Scientist: The target is the fibronectin type-III domain of the Drosophila melanogaster insulin-like receptor: LKVDLEHANNTESPVRVRWTPPVDPNGEIVTYEVAYKLQKPDQVEEKKCIPAADFNQTAGYLIKLNEGLYSFRVRANSIAGYGDFTEVEHIKVEPP

The starting antibody Fv, numbered sequentially along each chain, is: VH: QVQLVQSGAEVKKPGASVKVSCKAFGYTDNKYNIHWVRQAPGQGLEWVGWIDFPTGITRYAQKFQGRVTMTRDTSISTAYMELSRLRSDDTAVYYCARPELGSGGSIKMYWGQGTMVTVSS VL: DIQMTQSPSSVSASVGDRVTIACQASQSINKSLNWYQQRPGKAPQLLIYKASNLASGVPSRFSGSGSGTDFTLTINSLQPEDFATYYCQQLQKIPITFGGGTKLEIK

All structures and binding effects here come from computation rather than measurement.

What does light-chain K50→R do?

Colleague: Predicted binding is about the same, so lysine stays. Arginine trades a salt bridge with target D24 and packing against N26 for a hydrogen bond to N26.

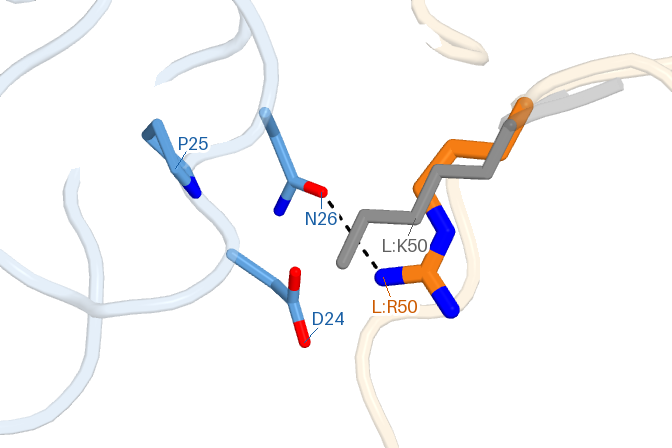
Light-chain K50→R, with the old side chain gray, the new one orange and target D24 and N26 blue. Each close-up shows one of several predicted models, with close polar atoms joined by dashes; some don't hold up in repeat predictions, and the text doesn't count them.

Scientist: And heavy-chain D52→F/light-chain I94→A?

Colleague: The modelled interface deteriorates. The aspartate hydrogen-bonds to target N77 and Y82, and the isoleucine rests against E28 and I79. The variant cannot be placed reliably, and neither mutation can be singled out.

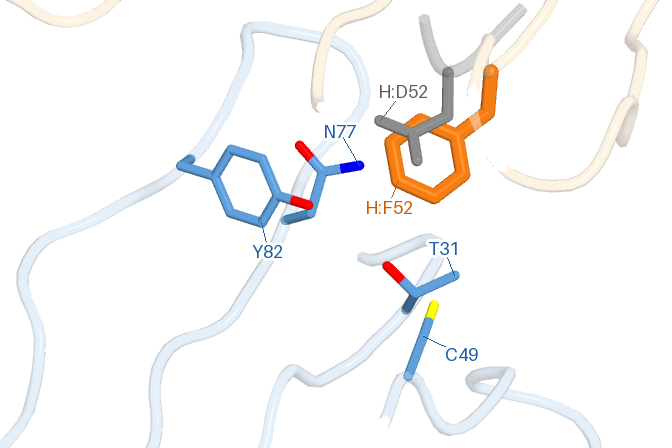
Heavy-chain D52→F beside target N77 and Y82.

Scientist: What about light-chain I96→Y?

Colleague: It is predicted to bind worse. Both residues touch target I79, but light-chain I94 loses its contacts with target E28. The larger ring may displace the loop.

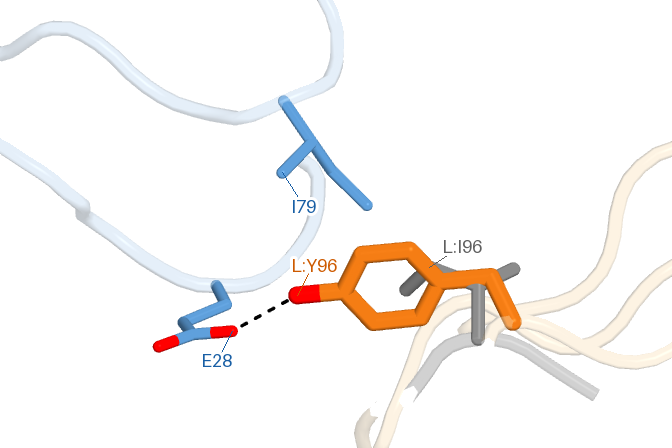
Light-chain I96→Y near target E28 and I79.

Scientist: How does heavy-chain N33→D fare?

Colleague: Worse, in the model. The hydrogen bond to target N77 survives, but the one to the S78 backbone goes, plausibly because aspartate lacks asparagine's hydrogen-bond donor.

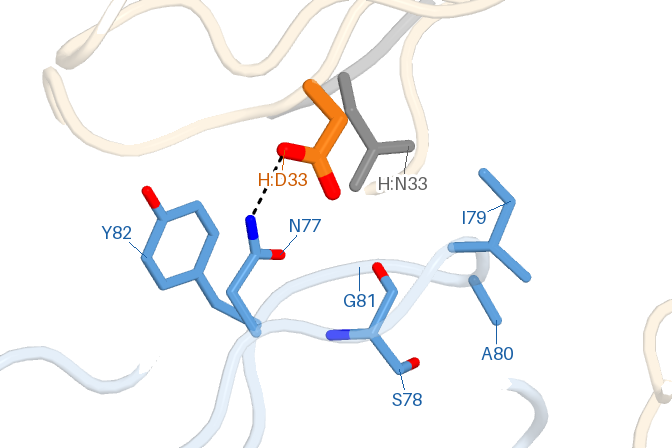
Heavy-chain N33→D with target N77 and S78.

Scientist: And heavy-chain N33→L?

Colleague: Predicted binding is far worse. No dependable structure emerges, but leucine's side chain cannot make either of asparagine's hydrogen bonds.

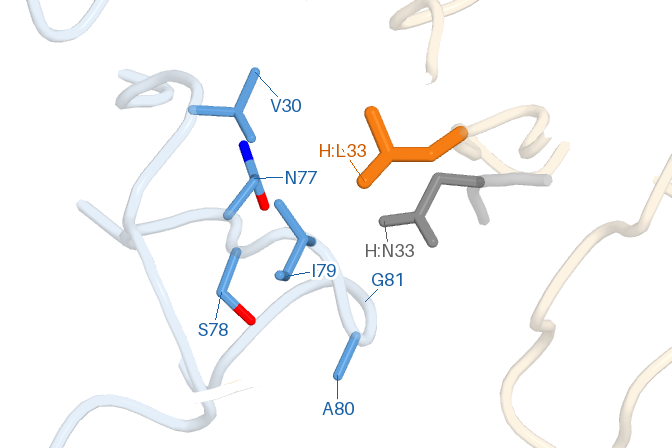
Heavy-chain N33→L beside target N77 and S78.

Scientist: What happens with heavy-chain N33→F/I57→V?

Colleague: The modelled interface deteriorates. Phenylalanine lies against target G81 and Y82 instead of hydrogen-bonding, and heavy-chain D52 loses its bond to target N77. Valine gives up isoleucine's glancing contacts. The earlier steps make position 33 the likelier cause, though this one cannot isolate it.

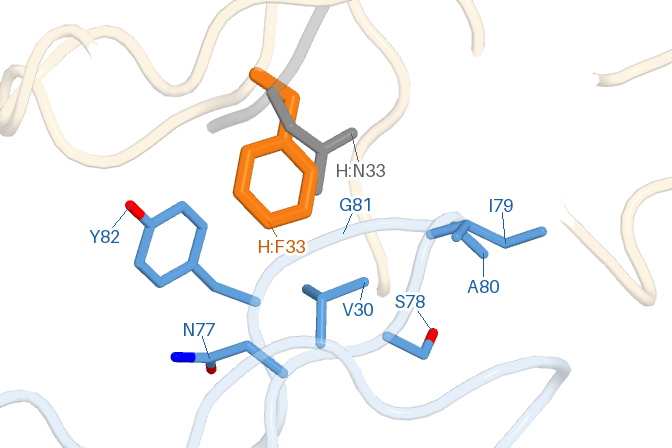
Heavy-chain N33→F among target N77, G81 and Y82.

Scientist: What about light-chain I94→Y?

Colleague: It is predicted to bind worse. Tyrosine only grazes target E28 and I79, where isoleucine sits snugly, and its backbone no longer bonds to E28.

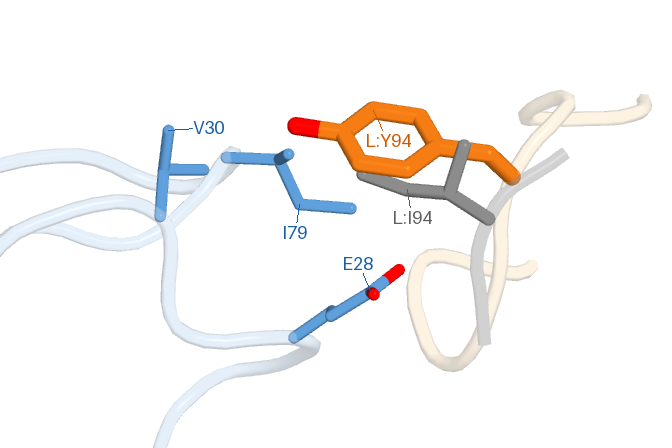
Light-chain I94→Y near target E28, V30 and I79.

Scientist: And heavy-chain T55→I/light-chain I96→Y?

Colleague: Predicted binding weakens. Isoleucine extends threonine's contact with target C49 to T31 and P51. Tyrosine still meets I79, but light-chain I94 loses its hold on target E28 and I79. Since the tyrosine is unfavorable alone, the isoleucine need not be at fault.

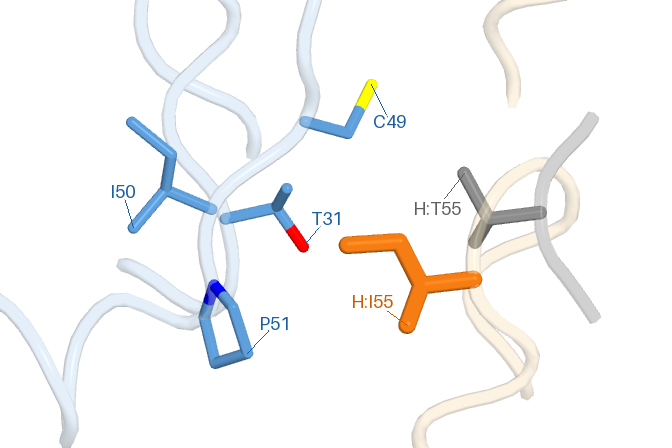
Heavy-chain T55→I with target T31, C49 and P51.

Scientist: How about heavy-chain K31→Y/light-chain K50→T?

Colleague: The prediction hardly moves, so the start remains the working design. Tyrosine lies against target E33, K47, C49 and Y82, removing both a salt bridge with E33 and a like-charge pairing with K47. Threonine forfeits the bridge to target D24. Gains and losses may cancel.

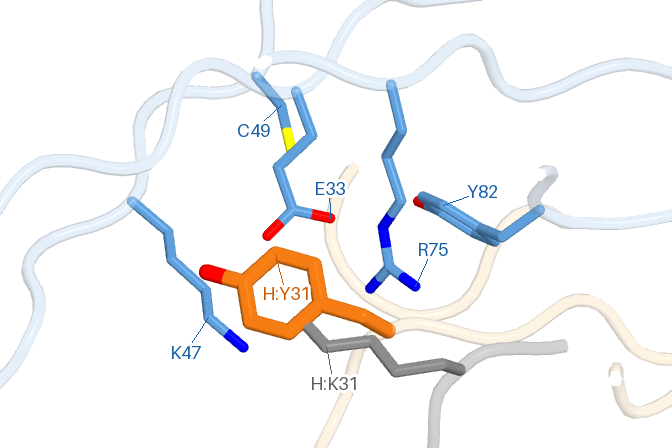
Heavy-chain K31→Y among target E33, K47, C49 and Y82.

Scientist: What does heavy-chain K31→D do?

Colleague: It is predicted to bind better and joins the working design. Reversing the charge creates salt bridges with target K47 and R75 while keeping contact with Y82. These apparently outweigh the new repulsion from E33.

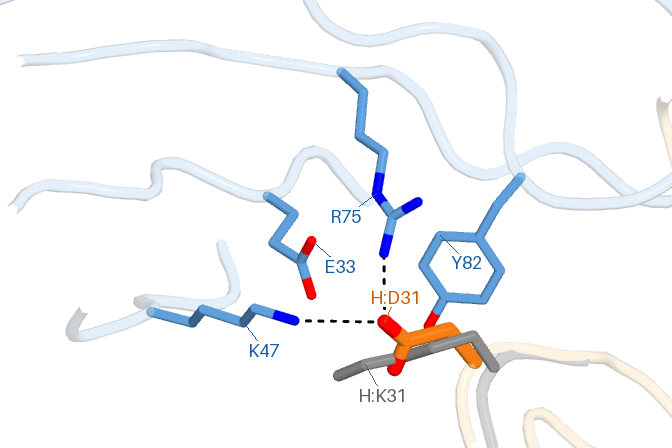
Heavy-chain K31→D beside target E33, K47 and R75.

Scientist: And heavy-chain D52→S/L101→F?

Colleague: The modelled interface deteriorates sharply. Serine, probably too short, loses aspartate's hydrogen bonds to target N77 and Y82, while phenylalanine keeps leucine's contacts with G81 and Y82. Heavy-chain P54 and P99 also lose their packing. Either mutation could contribute.

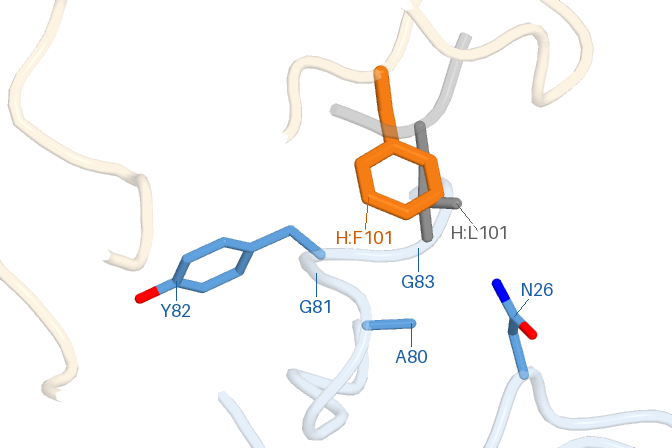
Heavy-chain L101→F near target G81 and Y82.

Scientist: What about light-chain I94→F?

Colleague: The modelled interface improves, and this mutation is kept. Phenylalanine preserves the contacts with target E28 and I79 and also reaches V30. Light-chain Q92 gains a backbone bond with target E28, although heavy-chain N33 and H35 let go of target S78 and I79, respectively. The ring seems to suit this nonpolar patch, where tyrosine's hydroxyl may fit poorly.

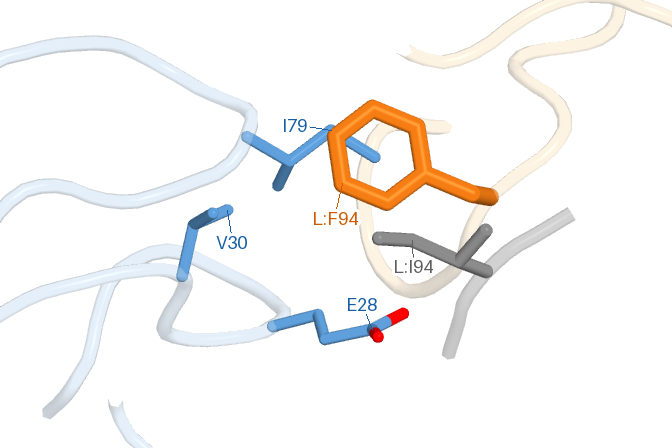
Light-chain I94→F with target E28, V30 and I79.

Scientist: How does heavy-chain D31→Y compare?

Colleague: Predicted binding is about level, so aspartate stays. Tyrosine replaces the salt bridges with packing against target E33 and K47 and removes the repulsion from E33. A negative charge therefore seems unnecessary here.

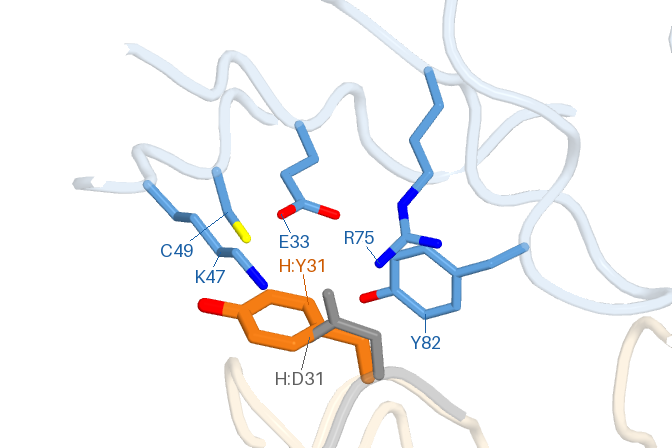
Heavy-chain D31→Y among target E33, K47, R75 and Y82.

Scientist: And heavy-chain D52→E/L101→R?

Colleague: The pair is predicted to bind better, and both enter the working design. The longer glutamate keeps the hydrogen bond to target N77 and exchanges Y82 for T31. Where leucine now only skims the target, arginine bonds to the Y82 backbone and forms a salt bridge with D84. This step cannot apportion the credit.

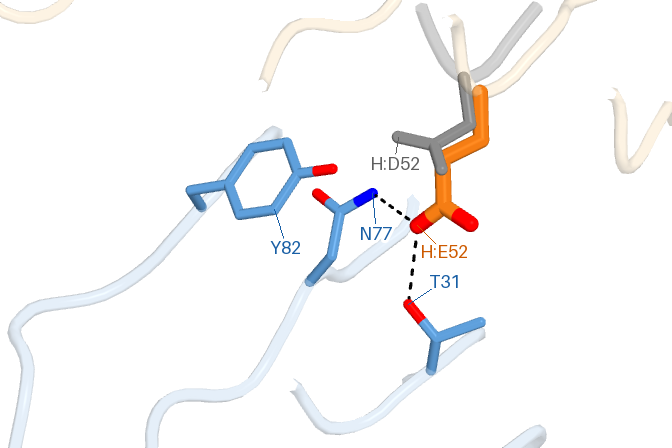
Heavy-chain D52→E beside target T31, N77 and Y82.

Scientist: What happens with light-chain L91→I/I96→V?

Colleague: The prediction is essentially unchanged, and neither is kept. Isoleucine preserves leucine's contacts with target I79 and A80, while the smaller valine only brushes I79. A hydrogen bond to the target backbone returns at S78, but others disappear at G27 and I79.

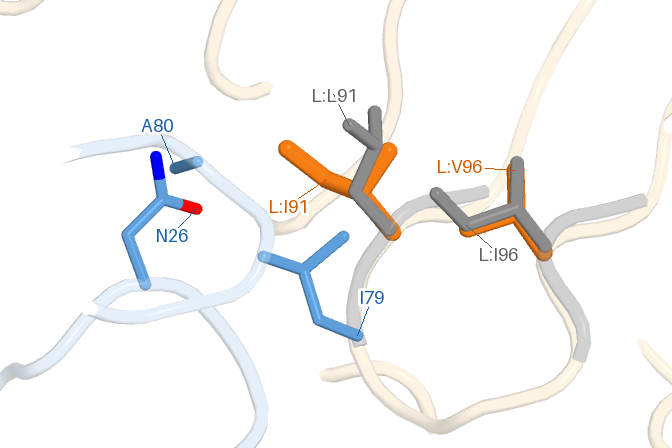
Light-chain L91→I/I96→V near target I79 and A80.

Scientist: Which design ranks highest?

Colleague: The one combining heavy-chain K31→D/D52→E/L101→R with light-chain I94→F, predicted to bind far better than the start: VH: QVQLVQSGAEVKKPGASVKVSCKAFGYTDNDYNIHWVRQAPGQGLEWVGWIEFPTGITRYAQKFQGRVTMTRDTSISTAYMELSRLRSDDTAVYYCARPERGSGGSIKMYWGQGTMVTVSS VL: DIQMTQSPSSVSASVGDRVTIACQASQSINKSLNWYQQRPGKAPQLLIYKASNLASGVPSRFSGSGSGTDFTLTINSLQPEDFATYYCQQLQKFPITFGGGTKLEIK

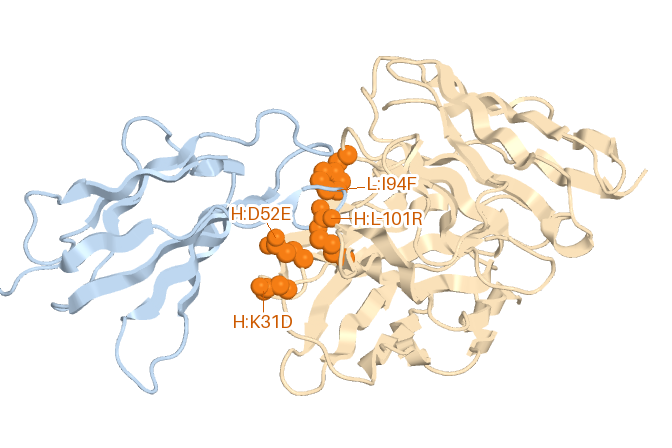
The final complex, with the target pale blue, the binder pale orange and the changed side chains as orange spheres.

Scientist: So what does this target want from a binder?

Colleague: The predictions favor nonpolar packing around target V30, I79 and A80, supplied by heavy-chain W50 and light-chain L91, F94 and I96. Nearby, they favor polar partners for target N77: asparagine at heavy-chain 33 and an acid at 52, with glutamate favored in combination with heavy-chain R101, which reaches target D84. Heavy-chain 31 takes aspartate or tyrosine opposite target K47. Light-chain K50 pairs with target D24, though that bridge appears replaceable.

The predictions disfavor acidic or hydrophobic replacements for heavy-chain N33, and tyrosine at light-chain 94 or 96. Removing the acid at heavy-chain 52 also looks risky, though that evidence comes only from paired mutations.